Interviewer: What surface of the target does this binder cover?

Designer: A largely helical face of a MoaD/ThiS family protein from Eubacteriaceae, rich in lysine and arginine, with some leucines and neighbouring loops. The structures and outcomes here all come from computation, and no affinity is measured.

Interviewer: The target sequence is: MICVKYKGELRNITGAEVENIECRNMKELLLLLRKKYGRKALKAMQRCHIVVNGKRADSNFKFKDRDEVVFIPVCCGG

The starting antibody Fv, numbered sequentially along each chain, is: VH: DVHLQESGPGLVKPSQSLSLTCYVTGYSITSGLELTWIRQFPGNKLEWMGYIDFKGDIDYNPSLKNRISITRDTSKNQFFLKLNSVTAEDTASYYCAAGLVEDDGLIGYWGQGTTLTVSS VL: QIVLTQSPAIMSASPGEKVTLTCSASSTVNEFFFYWYQQKPGSSPKLWIYSASTLASGVPARFSGSGSGTSYSLTISSLEAEDGASYFCHQEYLDDFTFGGGTKLEIK

Structure prediction before any mutation:
Amino acid sequence: MICVKYKGELRNITGAEVENIECRNMKELLLLLRKKYGRKALKAMQRCHIVVNGKRADSNFKFKDRDEVVFIPVCCGG
Amino acid sequence: DVHLQESGPGLVKPSQSLSLTCYVTGYSITSGLELTWIRQFPGNKLEWMGYIDFKGDIDYNPSLKNRISITRDTSKNQFFLKLNSVTAEDTASYYCAAGLVEDDGLIGYWGQGTTLTVSS
Amino acid sequence: QIVLTQSPAIMSASPGEKVTLTCSASSTVNEFFFYWYQQKPGSSPKLWIYSASTLASGVPARFSGSGSGTSYSLTISSLEAEDGASYFCHQEYLDDFTFGGGTKLEIK
């Protein structure tokens, strides 16, 4: 179980600030969010840094229970 | 299993519009398919033209934005491409394609393609 | 617009050889949304590798993908005759979905 935090455009698309999601790794998370929220979410995620527990993560990142994932907009807002 | 099949006129005159239909079977186009038009020019270059996703959200290649239209008919499980003001440079094989997110493929299912020739 | 460059356009190799195909991007692309397609003559393209390094279903284990930023590669550890095809890289960024020009891999 991980905690996903949405900011800016993703918050509007998801209708949430925080969502708890059961998934094992970053690739699975991105696919789950695309499936749930569509390509608008995909495009918004492409405008974000993905940060896990305060550190930037890559596509091979494997989650541990209670990891905090934050999508941080990369332009003008940050 | 998702199956896609293109249908179109084969030949279009310059300055006219081309119109293509994609017939989708095996899944509802509102149930997690991301639907895409892609063309392949002579010489094998591929160009993404635009998509319509399962929520009905549409986006276009900026180079085509002022002359392209993608639409769908959910009751018929079909989606469509219209390209206005065609020239010989629009001669290509046109593919409809789909991504089913549950298969980890974004554009994993392709039609067989249909060739459109723009000629006087 | 991000330009993906694949060079050379045609490459020849023999069965059993290690083959590496490259794709260069004109600016940084996100590896999560970077793909490879295989296309054989007379057929439509097939998704081969997604998210830079993950093999699509049914792709033989001799294939691998790697890269980040502006430099990506597809490697075949020991070439087989059935691997002769054109390979295209692809990236998705906002409204800028582009393909490389392809590399045709010919079996000697």

What happens with light-chain E31S+L94Y?

Designer: Glu31 grazes target Asp58 and Ser59. Leu94 rests on target Lys43 and Arg47, with a backbone hydrogen bond to Gln46. Predicted binding is weaker, so the starting design remains the incumbent, the best so far. The variant has no reliable modelled placement, leaving the cause unclear.

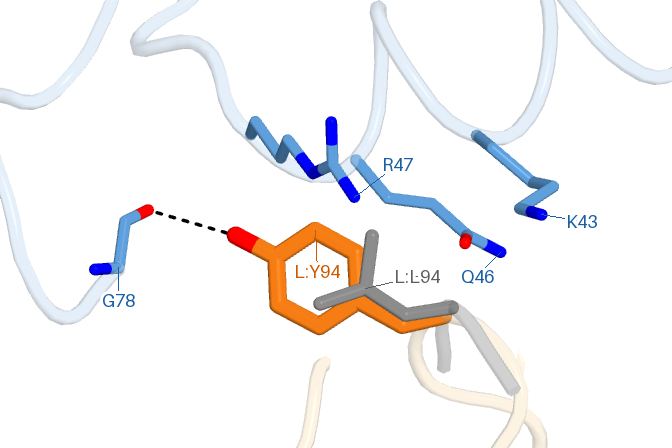
Light-chain L94Y is shown with target Lys43, Gln46, Arg47 and Gly78, with the old side chain gray, the new one orange and target residues blue. Dashes in these pictures mark polar contacts in a single prediction; the discussion ignores those that don't recur across predictions.

Interviewer: What about light-chain E31K+F32L?

Designer: Glu31 again starts near target Asp58, while Phe32 lies against target Leu30 and Ser59. Predicted binding is much stronger, and this becomes the incumbent. Lys31 brushes target Asn60, Leu32 meets target Lys27, and heavy-chain Asp104 gains a backbone hydrogen bond to target Arg34. Less repulsion from Asp58 or a better-fitting leucine could contribute, but neither replacement is isolated.

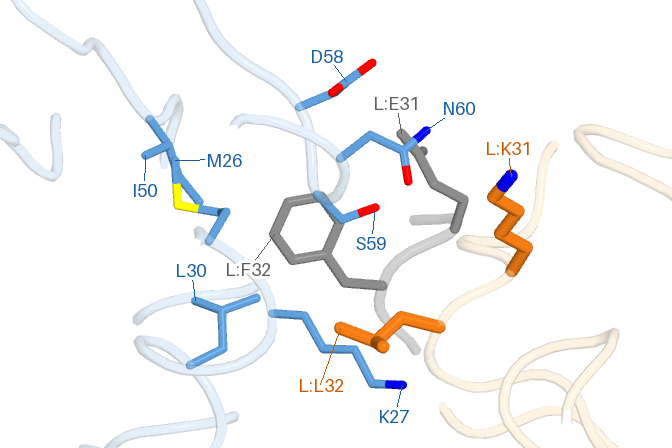
Light-chain E31K+F32L is shown with target residues including Lys27, Leu30, Asp58, Ser59 and Asn60.

Interviewer: How does light-chain F33Y+E92D+Y93G fare?

Designer: Phe33 touches target Leu42, Glu92 now only skims Arg39 and Gln46, and Tyr93 leans on Gln46. The variant is predicted to diminish binding sharply and is dropped. Yet Tyr33 reaches Leu42 and Gln46, Asp92 forms salt bridges with Arg39 and Lys43, and Gly93 makes a backbone hydrogen bond to Lys43. Losing the ring at 93 and loosening that loop may outweigh those gains.

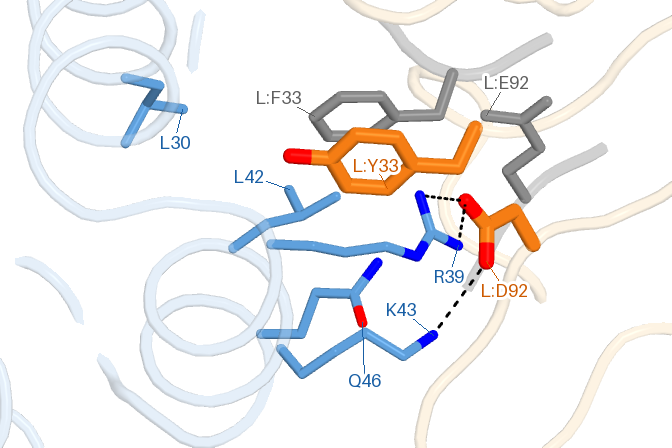
Light-chain F33Y and E92D are shown with target Leu30, Arg39, Leu42, Lys43 and Gln46.

Interviewer: And heavy-chain D103G+D104T?

Designer: In CDR-H3, Asp103 has no lasting contact, while Asp104 touches target Leu31 and bonds through its backbone to Arg34. Predicted binding is weaker, so the incumbent stays. Neither new residue holds the target steadily. Losing Asp104's contacts and two negative charges near a basic surface may be the cost in this setting.

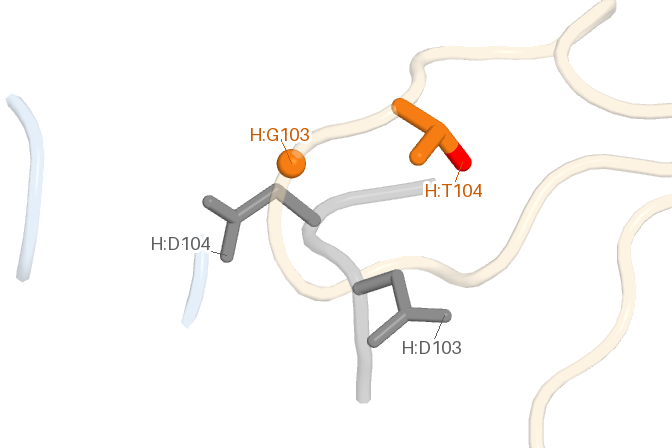
Heavy-chain D103G+D104T is shown with the old binder laid onto the new pose and no target residue close enough to draw.

Interviewer: What comes of heavy-chain Y51M+D53G with light-chain F33R?

Designer: Tyr51 lies against target Arg39, Asp53 hydrogen-bonds to that arginine's backbone, and Phe33 touches target Leu42. Predicted binding is about the same, and the variant is set aside. Met51 keeps the contact, Gly53 loses its bond, and Arg33 approaches the like-charged target Arg34. New links from heavy-chain Asp57 and Asp59 to target Lys40 and Arg39 may compensate.

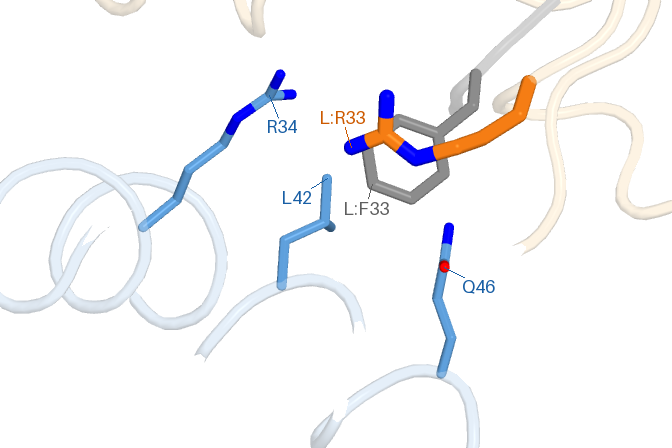
Light-chain F33R is shown with target Arg34, Leu42 and Gln46.

Interviewer: Take heavy-chain Y51F+V101T with light-chain S51D.

Designer: Tyr51 contacts target Arg39, Val101 contacts Lys35, and Ser51 lightly touches Lys27. Predicted binding holds level, as does the incumbent. Phe51 still meets Arg39, suggesting the hydroxyl is dispensable. Light-chain Asp51 pairs with Lys27, but Thr101 only grazes Lys35, so gain and loss may cancel.

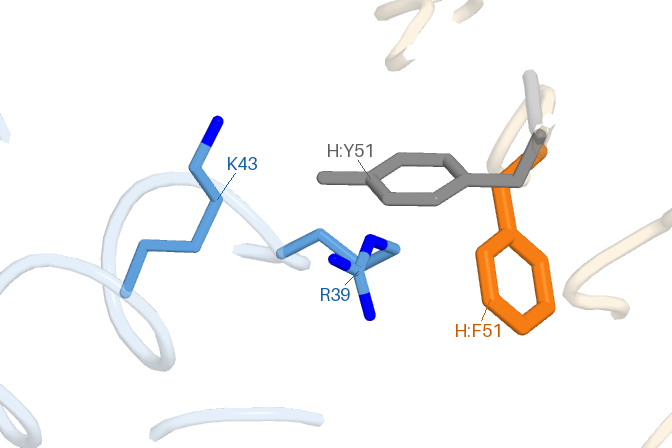
Heavy-chain Y51F is shown with target Arg39 and Lys43.

Interviewer: Suppose heavy-chain D103G+D104T comes with light-chain F97I?

Designer: Asp103 is still unengaged, Asp104 meets target Leu31 and Arg34, and Phe97 presses on target Arg39. This combination is predicted to boost binding, and all three replacements carry forward. Gly103 and Thr104 have no steady partners, and Ile97 just brushes Arg39. Elsewhere, heavy-chain Glu34, Phe54 and Lys55 gain contacts with target Arg34, Lys35 and Tyr37, respectively. Since the pair alone fares worse, F97I makes the difference here, perhaps by leaving room for the heavy chain to settle.

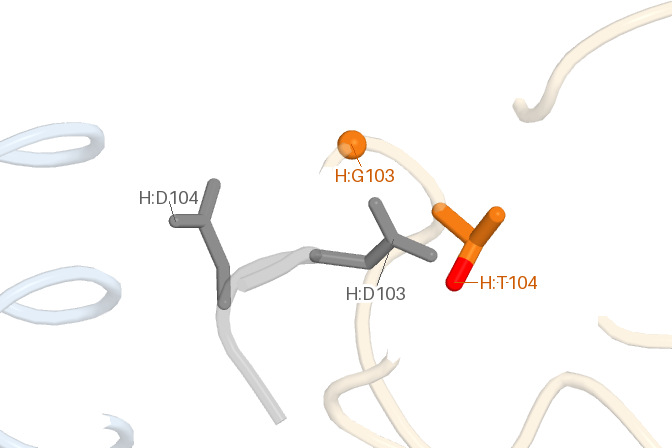
Heavy-chain D103G+D104T is shown with the old binder laid onto the new pose, again with no target residue near enough to draw.

Interviewer: What does heavy-chain L100D do by itself?

Designer: Leu100 makes glancing contact with target Lys35. With aspartate, predicted binding is stronger, giving a new incumbent. Asp100 also only grazes Lys35, but heavy-chain Val101 and Gly103 gain backbone hydrogen bonds to it, replacing heavy-chain Glu102's salt bridge, and Thr104 reaches target Leu31. The acid probably suits the positive surroundings and helps rearrange the loop.

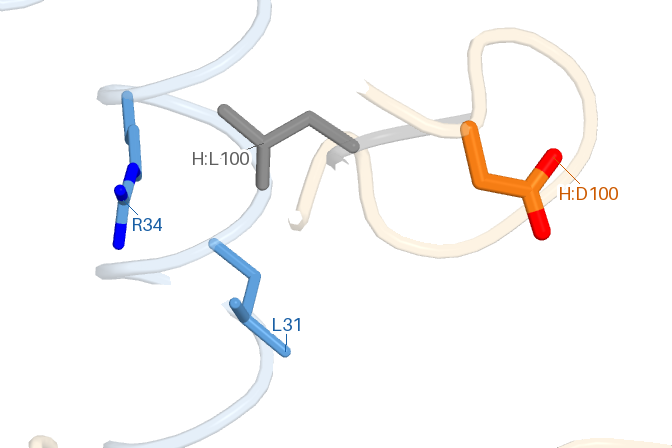
Heavy-chain L100D is shown with target Leu31 and Arg34.

Interviewer: How about heavy-chain E34I+Y51H with light-chain Y93W?

Designer: Glu34 forms salt bridges with both target Arg34 and Arg39, Tyr51 flanks Arg39, and Tyr93 touches Gln46. Predicted binding is far weaker, and the variant is discarded. Trp93 retains its contact, but Ile34 and His51 scarcely reach the arginines. Losing an acid that balances two charges is the likeliest cause, though it is not isolated.

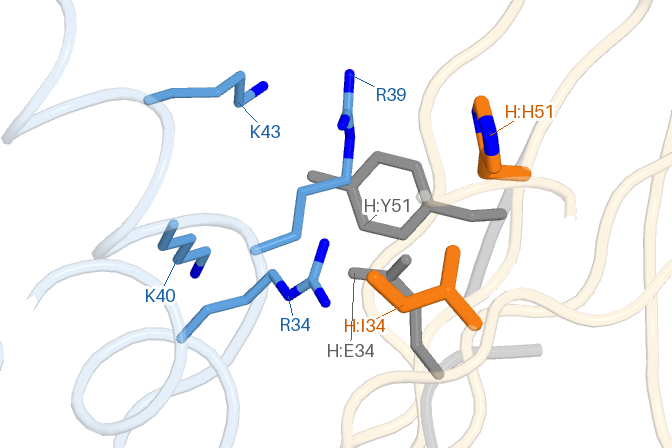
Heavy-chain E34I+Y51H is shown with target Arg34, Arg39, Lys40 and Lys43.

Interviewer: And heavy-chain G103Q+L106M with light-chain E92Q?

Designer: Gly103's backbone bonds to target Lys35, and Leu106 touches Leu31. Glu92 now pairs with Arg34 and Arg39 and has a backbone bond to Gln46. These replacements are predicted to diminish binding and are not kept. Gln103 and Met106 lack steady contacts, while Gln92 only skims its former partners. Glutamine matches glutamate's size but cannot form salt bridges, which may explain part of the loss.

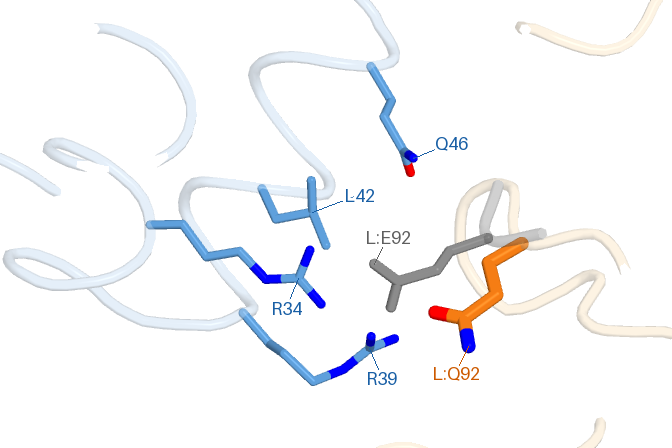
Light-chain E92Q is shown with target Arg34, Arg39, Leu42 and Gln46.

Interviewer: Where does light-chain K31P+I97P lead?

Designer: Lys31 rests on target Ser59, and Ile97 grazes Arg39. Predicted binding is much weaker, so the incumbent stands. Pro31 loses its contact, Pro97 still grazes Arg39, and light-chain Leu94 slips from target Lys43 and Arg47 to Gln46. Proline restricts the backbone and could distort either loop.

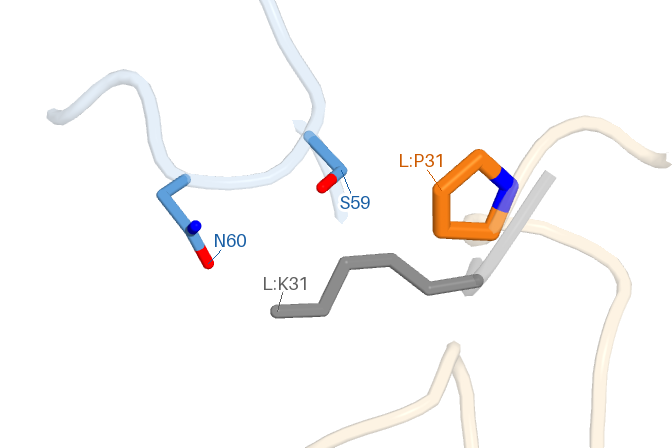
Light-chain K31P is shown with target Ser59 and Asn60.

Interviewer: What of heavy-chain G103E with light-chain K31R+I97F?

Designer: Gly103 bonds to target Lys35, Lys31 meets Ser59, and Ile97 brushes Arg39. The set is predicted to diminish binding greatly and is left behind. Glu103 finds no steady partner, Arg31 skims Ser59 and Asn60, and Phe97 hardly touches Arg39. Heavy-chain Lys55 and Val101 lose hydrogen bonds to target Tyr37 and Lys35. Added bulk may unsettle the fit, but the blame cannot be divided.

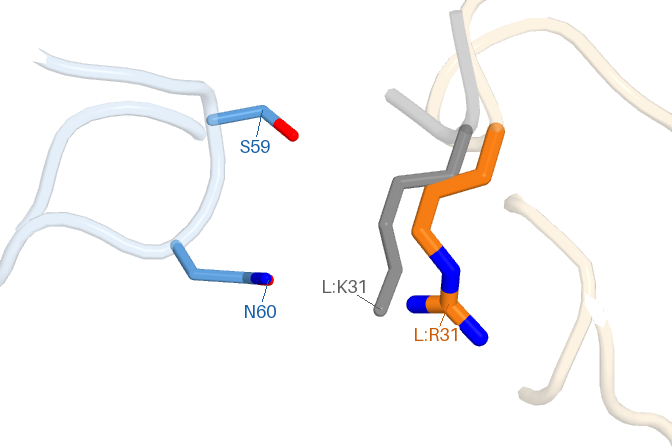
Light-chain K31R is shown with target Ser59 and Asn60.

Interviewer: What follows from heavy-chain F54I+K55L?

Designer: Phe54 covers target Tyr37 and Gly38, while Lys55 lies along Tyr37 and hydrogen-bonds to its backbone. Predicted binding is weaker, and neither replacement is retained. Ile54 touches target Lys35, Lys36 and Gly38, but Leu55 only brushes Tyr37. Leucine's side chain cannot donate a hydrogen bond, so the hold on this helix end probably loosens.

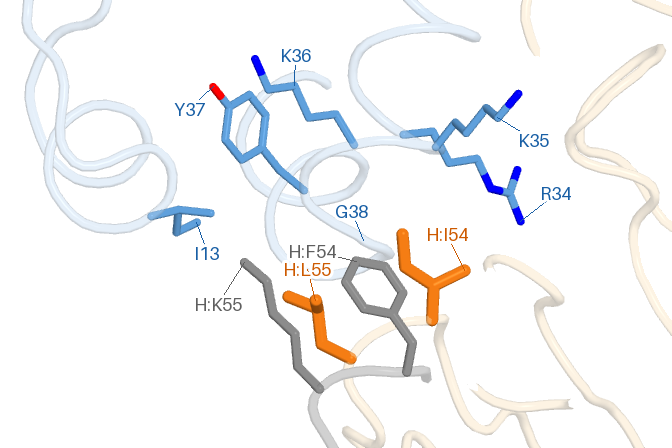
Heavy-chain F54I+K55L is shown with target residues including Lys35, Lys36, Tyr37 and Gly38.

Interviewer: Consider heavy-chain G99L+G105T.

Designer: Gly99 has no regular contact, and Gly105 just reaches target Lys35. The pair is predicted to boost binding and becomes the incumbent. Leu99 grazes target Arg34, and Thr105 has no steady partner. Heavy-chain Asp100 now forms a salt bridge with Lys35, although Gly103 loses its bond there. Replacing two flexible glycines may steady CDR-H3 in a useful shape.

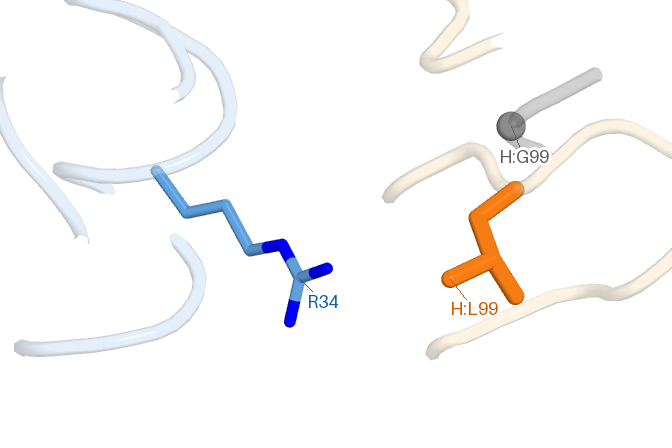
Heavy-chain G99L is shown with target Arg34.

Interviewer: What happens with heavy-chain Y51E and light-chain Y35E?

Designer: Tyr51 sits against target Arg39, and Tyr35 hydrogen-bonds to target Arg34. Predicted binding is essentially unchanged, so the incumbent remains. Glu51 forms a salt bridge with Arg39, but heavy-chain Glu34 loses its own, and Glu35 makes no lasting contact. The arginine seems simply to exchange partners.

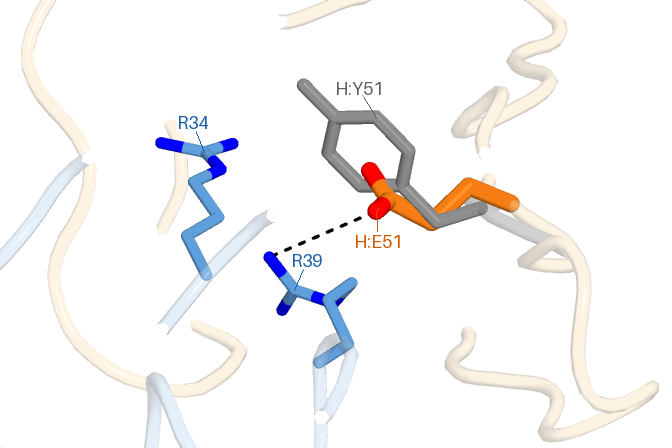
Heavy-chain Y51E is shown with target Arg34 and Arg39.

Interviewer: And light-chain D95Q?

Designer: Asp95 has a salt bridge with target Lys43. Predicted binding is much the same, and the replacement is not adopted. Gln95 only brushes Lys43, so that bridge appears to add little, perhaps because heavy-chain Asp59 also pairs with this lysine.

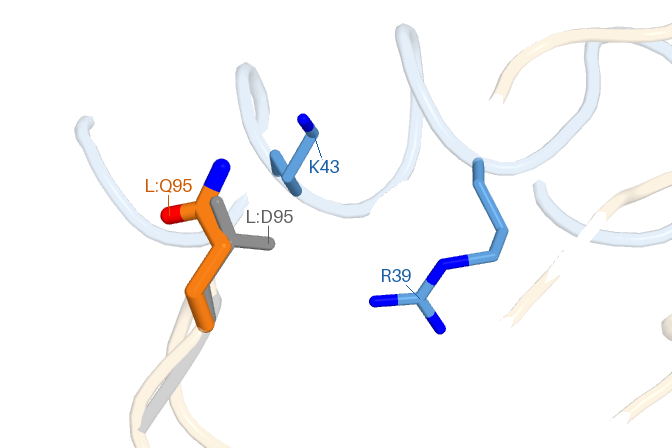
Light-chain D95Q is shown with target Arg39 and Lys43.

Interviewer: Which design is best overall?

Designer: The one with heavy-chain G99L+L100D+D103G+D104T+G105T and light-chain E31K+F32L+F97I. Its predicted binding is far stronger than the starting design's, and its interface is confidently modelled. Its sequence is: VH: DVHLQESGPGLVKPSQSLSLTCYVTGYSITSGLELTWIRQFPGNKLEWMGYIDFKGDIDYNPSLKNRISITRDTSKNQFFLKLNSVTAEDTASYYCAALDVEGTTLIGYWGQGTTLTVSS VL: QIVLTQSPAIMSASPGEKVTLTCSASSTVNKLFFYWYQQKPGSSPKLWIYSASTLASGVPARFSGSGSGTSYSLTISSLEAEDGASYFCHQEYLDDITFGGGTKLEIK

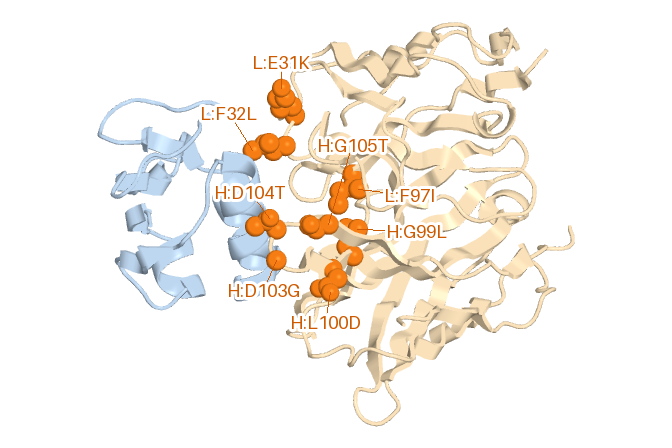
The whole final complex is shown with the target pale blue, the binder pale orange and side chains that differ from the start as orange spheres.

Interviewer: So what does this target want from a binder?

Designer: The predictions favor well-placed acids: heavy-chain Glu34 and light-chain Glu92 at target Arg34 and Arg39, and heavy-chain Asp100 at target Lys35. Around them, they favor heavy-chain Phe54 and the hydrogen-bonding Lys55 by target Tyr37 and Gly38, and hydrophobic heavy-chain Val101 and Leu106 on target Leu31. Light-chain Lys31 and Leu32 suit the region around target Ser59, while light-chain Tyr93 and Leu94 cover target Gln46, Lys43 and Arg47. In the final setting, glycine is preferred at heavy-chain 103 and isoleucine at light-chain 97. Heavy-chain 51 and light-chain 95 look more forgiving.

They disfavor neutralizing the central acids, prolines at light-chain 31 and 97, and glycine at light-chain 93, though that evidence comes from combined replacements. Even on so basic a surface, extra salt bridges alone do not reliably make predicted binding stronger.